# Reading a minibinder interface, side chain by side chain

The target is a TnsA endonuclease N-terminal domain-containing protein from Archaeoglobus sulfaticallidus PM70-1, possibly just one domain of it.

Target sequence: MPKSRRSLLKQTEHDEAVKKLASRYRRQHPSATVYADASGFLKPRMIGSHRPDIIVVFRNGRGRIIEIETEDTINTEHARAQARSFRGYANLKGFRFDVFLAENIV

Starting minibinder, 93 residues: GKSDKKQDKIIDKLVKILMKIVLKKLKKAMKKNPDITVEDMFKIVDDVFEEYKEELGLGSISNFIWNSTEDAVEDPMFDYFVAWKKKQKKKKK

This is the structural model for those sequences.
């Protein structure tokens, strides 16, 4: 099981941000399917060796892959590797890829 | 919460404005090229949103508001495009 590099406080902030943003997408876009790695949501699929925090699929066939980072993780090589994988998949599927800081969501 | 409802109202207002602009540009493109693709339609939406994000100077509006507005515009434009393509096929009979 991959080990998180975040402190317990930063992990709580991250997890709260994932749930808050996914809930906003679900409310704002009732015709979309929202996957999120949070309670109350179906989990996003794995992309390569990583599971993104949120995937939104719109009825027009486009979507968004969303990763949430904290201040201490956003500039790490791990975050860059995840972003490369998710951006590559998004480009292949005609999706958009977005990264948010948890502190800007909570 | 209260902040989310305020943002919902901003999104609704922006959708009305940008939908009108996108539709005008899409109709013009459809007249010029009857074989226009759905990818061309999405590019028109993308281009309008990039232009107005920079031109209007809405840098204080969060990326979520812009992203959510664009997503909300794309579904109706897709519906319009599909209906238009269906009418074009009927005219060829």
């Amino acid at each position: 099981m991959p080990k998180s590099r975040r402190s317990l406080l930063k992990q709580t902030e991250h997890d709260e941000a994932v749930k808050k943003l996914a809930s906003r997408y679900r409310r704002q876009h009732p015709s979309a399917t929202v996957y999120a790695d949070a309670s109350g949501f179906l989990k996003p699929r794995m992309i390569g060796s990583h599971r993104p925090d949120i995937i939104v699929v719109f009825r027009n066939g486009r979507g968004r892959i969303i990763e949430i980072e904290t201040e201490d993780t956003i500039n790490t090589e791990h975050a860059r590797a995840q972003a490369r994988s998710f951006r590559g998949y998004a480009n292949l599927k005609g999706f958009r890829f977005d990264v948010f800081l948890a502190e800007n969501i909570v | 919460g209260k902040s989310d409802k305020k943002q919902d109202k901003i999104i609704d207002k922006l959708v009305k404005i940008l939908m009108k602009i996108v539709l005008k540009k899409l109709k013009k493109a459809m007249k010029k090229n009857p074989d226009i693709t759905v990818e061309d339609m999405f590019k028109i939406v993308d281009d309008v949103f990039e232009e107005y994000k920079e031109e209007l100077g809405l840098g204080s509006i969060s990326n979520f508001i812009w992203n959510s507005t664009e997503d909300a515009v794309e579904d109706p434009m897709f519906d319009y495009f599909v209906a238009w393509k269906k009418k074009q096929k009927k005219k060829k009979k």

The site is rich in positive charge. Target Arg24 and Arg27 sit on a helix, Arg62, Arg64 and Arg96 on strands, and Arg59 in a loop beside Asn60. Among them lie the target's hydrophobic Leu21, Phe58, Phe100 and Ile105, and its acidic Asp98. The binder meets this surface mainly through helix 3, with additional contacts from helices 1 and 2.

All structures and binding effects here are inferred by computation, not observed in experiments. Each round mutates the running best binder, which is initially the starting design.

## The target's loop and helix

Round 1: what does Phe78Leu do? Binder Phe78, on helix 3, rests against Asn60 in the target's loop.

Prediction: The mutation is expected to hurt badly. No reliable bound arrangement emerges, so there are no new contacts to read. Leucine may be a poor substitute for a flat ring against this loop.

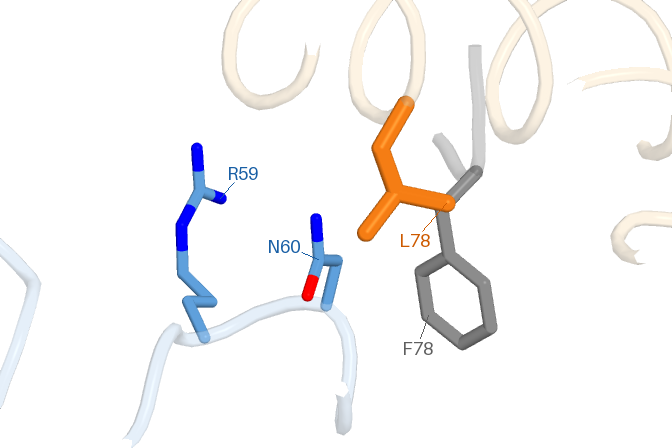
Phe78Leu near target Arg59 and Asn60, with the old side chain in gray, the new one in orange and target residues in blue. Here and below, any dashes link polar atoms that lie close in one sampled model; only those that persist from model to model count as bonds in the text.

Round 2: how about Gln7Leu? On binder helix 1, Gln7 makes a hydrogen bond to target Arg24.

Prediction: Little change is expected, and the mutation is not kept. Leu7 only grazes target Arg24, and binder Asp4 loses its salt bridges. Meanwhile, binder Asp8 gains one to target Arg24, and binder Phe64 and Asn67 gain packing, so the losses and gains may cancel.

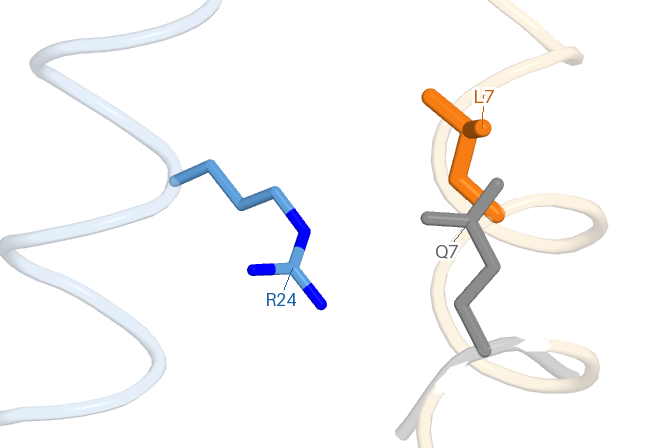
Gln7Leu beside target Arg24.

## Acids facing the target's arginines

Round 3: what happens with Glu74Tyr? Binder Glu74, on helix 3, forms salt bridges with target Arg62 and Arg96.

Prediction: This is expected to hurt severely. The binder can no longer be placed with confidence. Lost negative charge, added bulk or both could be responsible.

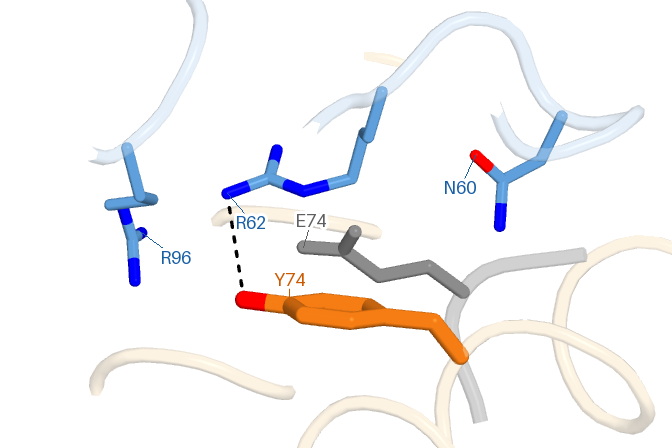
Glu74Tyr with target Asn60, Arg62 and Arg96.

Round 4: how do Asp4Ser and Asp79Trp fare together? Binder Asp4, on helix 1, packs against target Arg24 and forms salt bridges with it and Arg27. Binder Asp79, on helix 3, pairs with target Arg59.

Prediction: The pair is expected to hurt. Ser4 makes a hydrogen bond to target Arg24 and Trp79 lies against target Arg59, while binder Asp75 loses its hold on that arginine. Trading charge pairs for neutral contacts probably costs something, though neither mutation can be blamed alone.

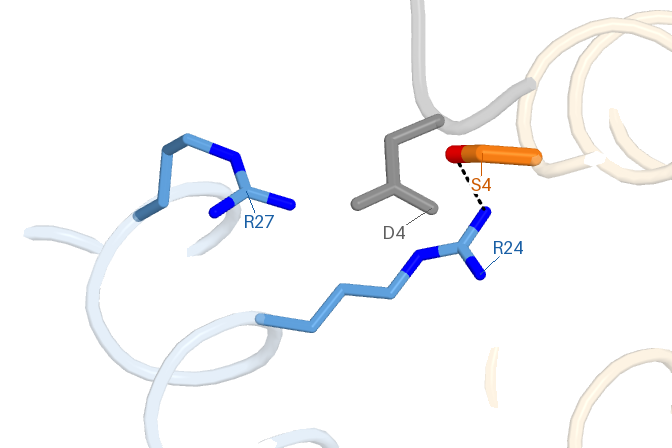
Asp4Ser beside target Arg24 and Arg27.

Round 5: what about Asp71Leu? Binder Asp71, on helix 3, lies against target Phe58 and Arg64 and forms salt bridges with target Arg64 and Arg96.

Prediction: Leucine here is expected to hurt greatly, and no dependable complex is found. Although leucine could suit the target's phenylalanine, it cannot balance the charge of the arginines, which may matter more.

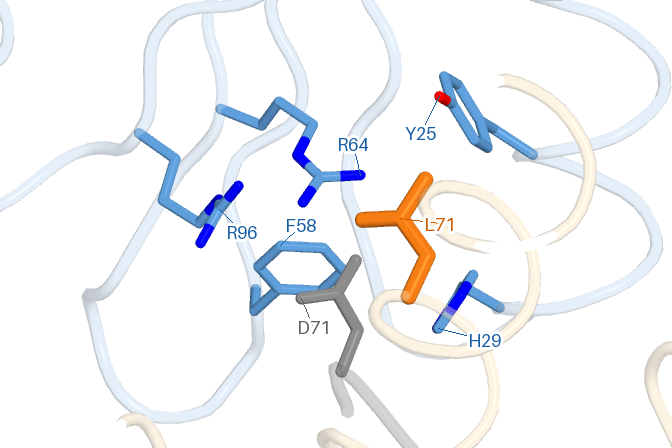
Asp71Leu among target Tyr25, His29, Phe58, Arg64 and Arg96.

Round 6: what follows from Asp8Tyr with Asp75Ala? On binder helix 1, Asp8 pairs with target Arg27 and hydrogen-bonds to target Gln28. On helix 3, Asp75 packs and pairs with target Arg59 and hydrogen-bonds to target Asn60, including its backbone.

Prediction: Together they are expected to hurt a great deal. The binder's placement becomes uncertain. Removing acids from separate parts of a positive surface is a plausible cause, but each mutation's share is unknown.

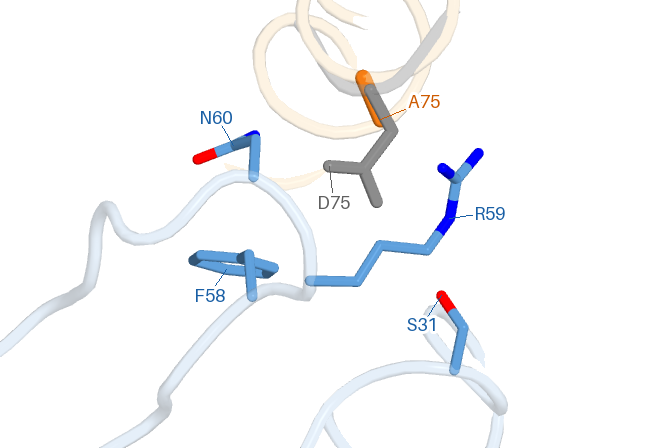
Asp75Ala, laid onto the earlier design's pose, near target Phe58, Arg59 and Asn60.

## Aromatic contacts and the face of helix 3

Round 7: how does the binder respond to Phe64Leu and Asp71Ala? Its Phe64, on helix 3, nestles against target Leu21, Arg24, Tyr25 and Gln28. Its Asp71 bridges target Arg64 and Arg96.

Prediction: The combination is expected to hurt sharply, leaving no trustworthy bound model. Given round 5, losing the acid at 71 might be enough, so this says little about Leu64 itself.

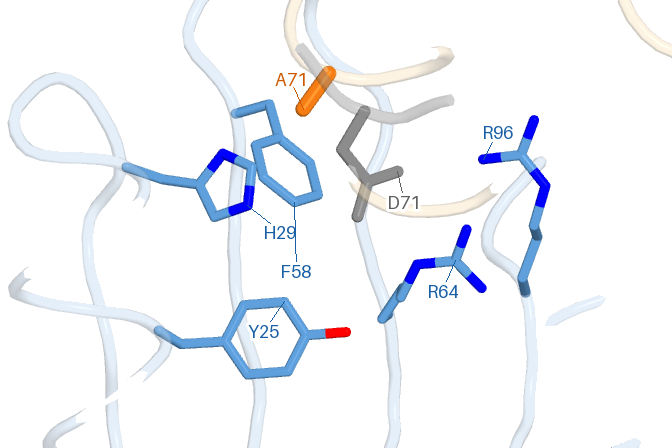
Asp71Ala, laid onto the earlier design's pose, near target Phe58, Arg64 and Arg96.

Round 8: what do Phe42Tyr and Ala72Tyr do? Binder Phe42, on helix 2, leans on target Asn60 and Arg62, while binder Ala72, on helix 3, just brushes target His29.

Prediction: These mutations are expected to hurt heavily. With no convincing complex, contacts cannot explain why. Crowding at 72 or a poorly accommodated hydroxyl at 42 are both possible.

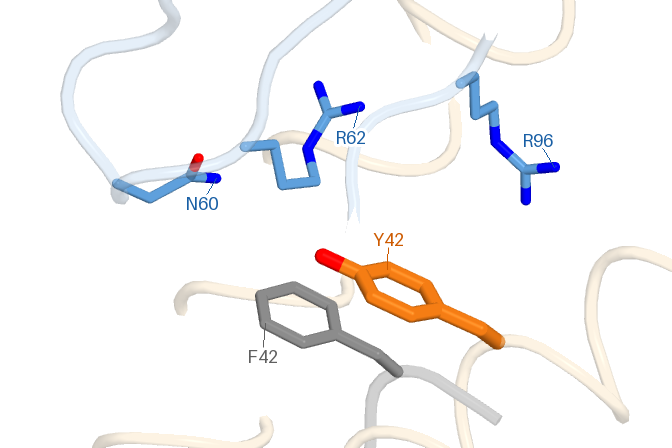
Phe42Tyr with target Asn60, Arg62 and Arg96.

Round 9: and Glu70Met with Asp79Glu? Binder Glu70, on helix 3, forms salt bridges with target Arg64 and Arg96 and packs against the latter. Binder Asp79 pairs with target Arg59.

Prediction: The pair is expected to hurt badly, and the starting design remains the running best. No clear binding position emerges. Methionine removes a charge whereas glutamate keeps one, which casts suspicion on position 70, but the longer acid at 79 could also contribute.

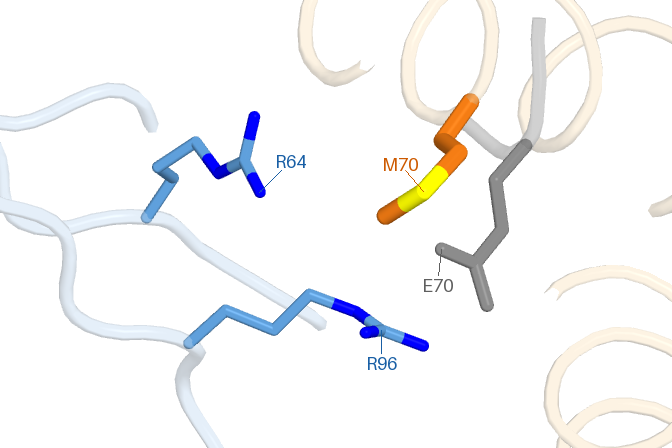
Glu70Met beside target Arg64 and Arg96.

Round 10: what comes of Asn63Gln with Ser68Asp? Both sit on binder helix 3, where Asn63 scarcely reaches target Phe100 and Ser68 hydrogen-bonds to target His29.

Prediction: This pair is expected to help, and the variant becomes the running best. Gln63 packs against target Phe100 and hydrogen-bonds to target Asp98. Asp68 forms a salt bridge with target Arg24, although binder Asp4 loses its own bridges. Longer reach at 63 and complementary charge at 68 are both plausible benefits, and this round cannot separate them.

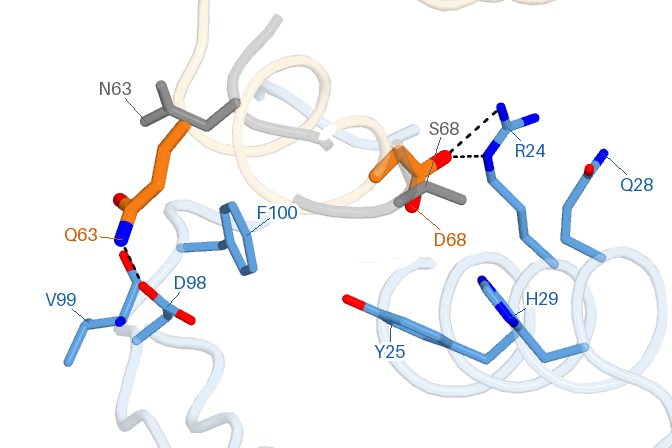
Ser68Asp and Asn63Gln with target residues including Arg24, His29, Asp98 and Phe100.

## Along the target's strands and His29

Round 11: what is the effect of Asp4Gln with Glu74Gln? Binder Asp4 now only skims target Lys20, while binder Glu74 still bridges target Arg62 and Arg96.

Prediction: The mutations are expected to hurt and are dropped. Both glutamines make only glancing contacts, and binder Asp75 loses its salt bridge to target Arg59. Glutamine is about the size of glutamate, so lost charge at 74 is a likely cause, consistent with round 3, though Gln4 may play a part.

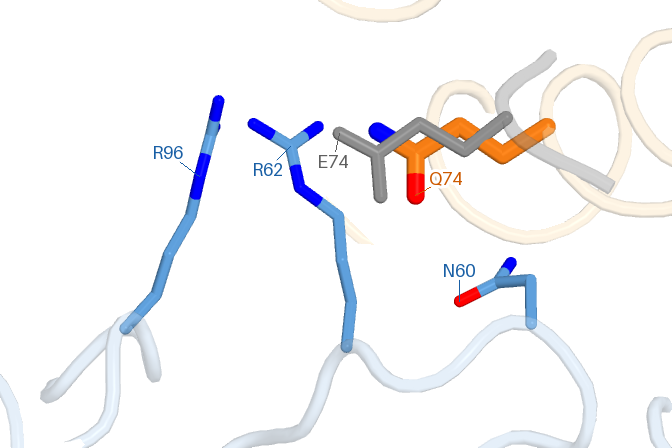
Glu74Gln near target Asn60, Arg62 and Arg96.

Round 12: what does Ala72Ser change? Binder Ala72 has only a faint contact with target His29.

Prediction: Serine is expected to help, so it joins the running best. Its own contact with target His29 stays faint. Elsewhere, binder Asp4 and Gln7 gain contacts with target Arg24, while binder Asn67 loses hydrogen bonding to target Arg64 and binder Glu70 loses packing against target Arg96. A small repositioning may be involved, but the contacts offer no clear explanation.

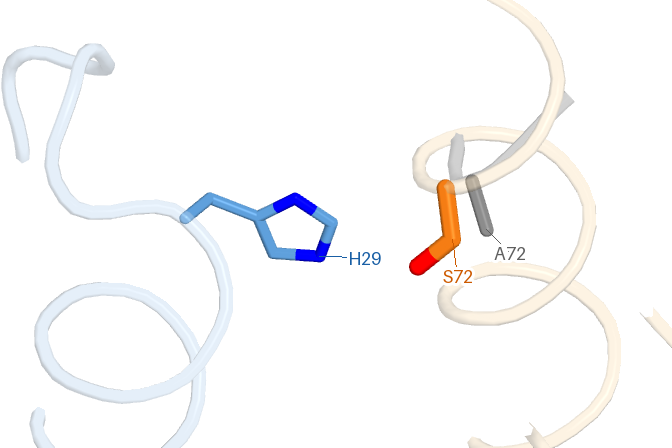
Ala72Ser beside target His29.

Round 13: how does Asn67Glu fare? Binder Asn67, on helix 3, rests on target Arg64 and hydrogen-bonds to target Asp98.

Prediction: It is expected to hurt severely and is not kept. Glu67 gains a salt bridge with target Arg64, but also brings its negative charge close to target Asp98. That repulsion probably outweighs the new attraction, and binder Asp4, Gln7 and Asp71 lose contacts too. Even on a positive surface, an added acid has to suit all its neighbors.

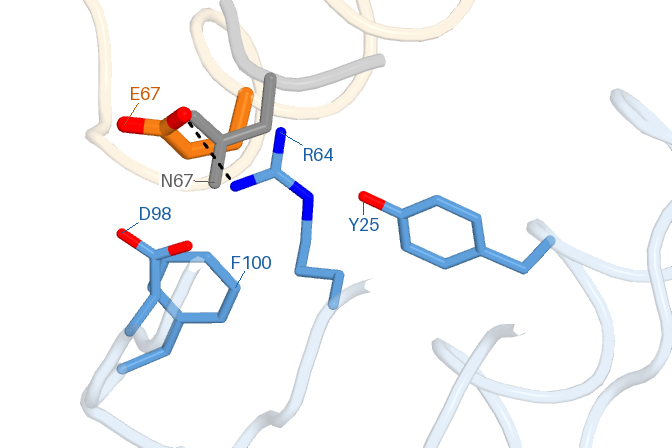
Asn67Glu among target Tyr25, Arg64, Asp98 and Phe100.

Round 14: what about Glu74Asp? Binder Glu74 pairs with target Arg62 and Arg96, and aspartate offers the same charge on a shorter side chain.

Prediction: The swap is expected to help and is carried into the running best. Asp74 keeps the same salt bridges, so the contacts alone do not explain the gain. A shorter side chain may give up less freedom on binding.

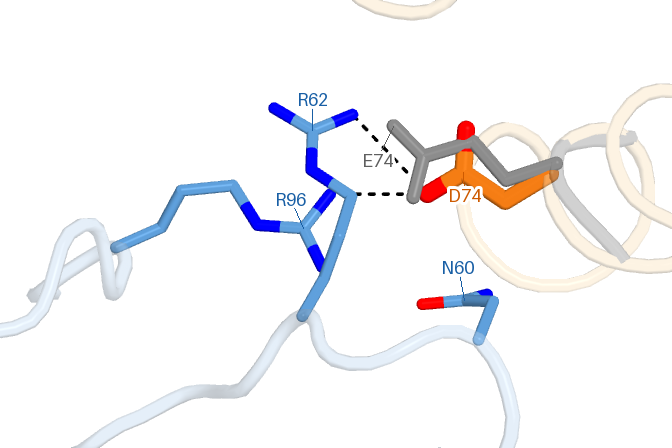
Glu74Asp with target Asn60, Arg62 and Arg96.

## The hydrophobic patch and the loop

Round 15: what happens when Phe64Leu accompanies Asp75Ala? Binder Phe64 now sits against target Leu21, Arg24, Phe100 and Ile105. Binder Asp75 packs and pairs with target Arg59 and hydrogen-bonds to target Asn60.

Prediction: This is expected to hurt greatly, and the running best stands. Leu64 retains packing only with target Arg24 and Ile105, and Ala75 hardly touches the target. The binder shifts, bringing its Val38 and Glu39 to target Gly94 and Asn91 while helix 1 loses contacts with target Arg24. Either mutation may have loosened an anchor, but neither is tested alone.

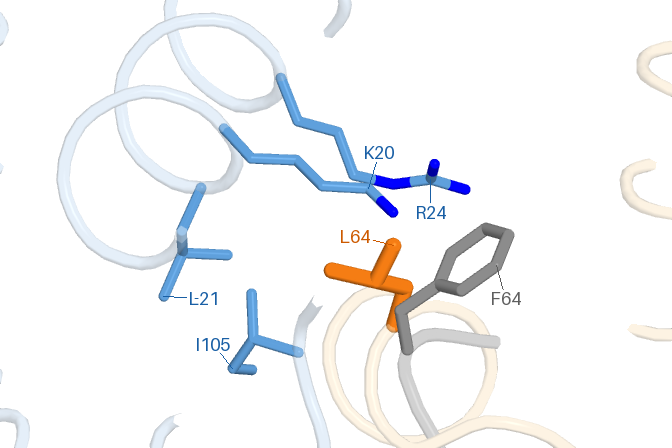
Phe64Leu, with the old binder laid onto the new pose, near target Lys20, Leu21, Arg24 and Ile105.

Round 16: how do Phe64His and Phe78Tyr fare? Binder Phe64 covers the target patch around Leu21 and Phe100, and binder Phe78 lies against target Asn60.

Prediction: The pair is expected to make little difference and is not adopted. His64 still packs against target Leu21, Phe100 and Ile105, and Tyr78 against target Asn60. Set beside the leucine variants, this suggests that flat rings suit both positions, although opposing effects could be cancelling.

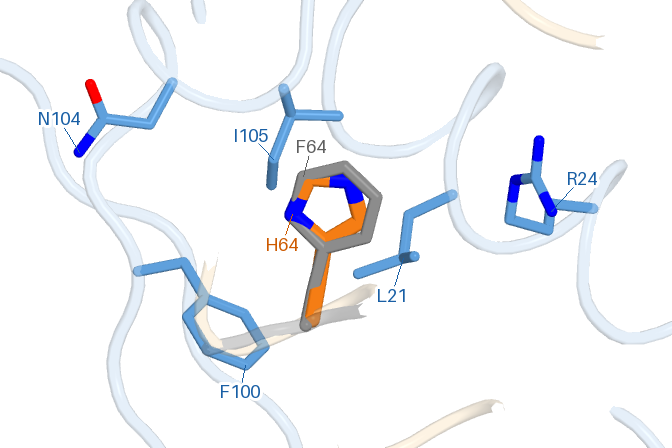
Phe64His near target Leu21, Arg24, Phe100 and Ile105.

## The whole interface

The overall best design comes from round 14 and carries Asn63Gln, Ser68Asp, Ala72Ser and Glu74Asp. It is predicted to be far better than the starting design, with a confidently modelled interface.

Final sequence: GKSDKKQDKIIDKLVKILMKIVLKKLKKAMKKNPDITVEDMFKIVDDVFEEYKEELGLGSISQFIWNDTEDSVDDPMFDYFVAWKKKQKKKKK

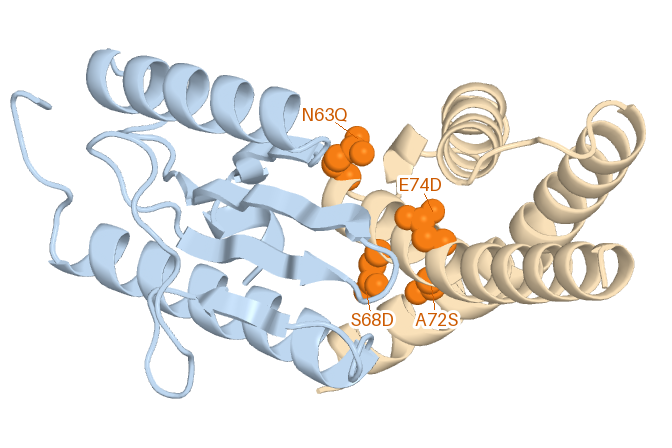
The final complex, with the target in pale blue, the binder in pale orange and side chains that differ from the start as orange spheres.

Against this target, the predictions favor an acidic face on helix 3, matched to the target's arginines. The clearest cases are binder Asp71, facing target Arg64 and Arg96, and an acid at 74, preferably aspartate, facing target Arg62 and Arg96. Binder Asp68, Glu70, Asp75 and Asp79 extend this network, as do Asp4 and Asp8 on helix 1, though the evidence for these comes from paired mutations.

The predictions also appear to favor rings at binder positions 64, over the hydrophobic patch, and 78, against target Asn60, with Phe42 retained nearby. Neutral polar side chains complete the binder's face: serine at 72, asparagine at 67 and, in combination with Asp68, glutamine at 63. The changes they disfavor are removing the central acids, replacing the ring at 78 (and possibly 64) with leucine, and placing a negative charge beside target Asp98.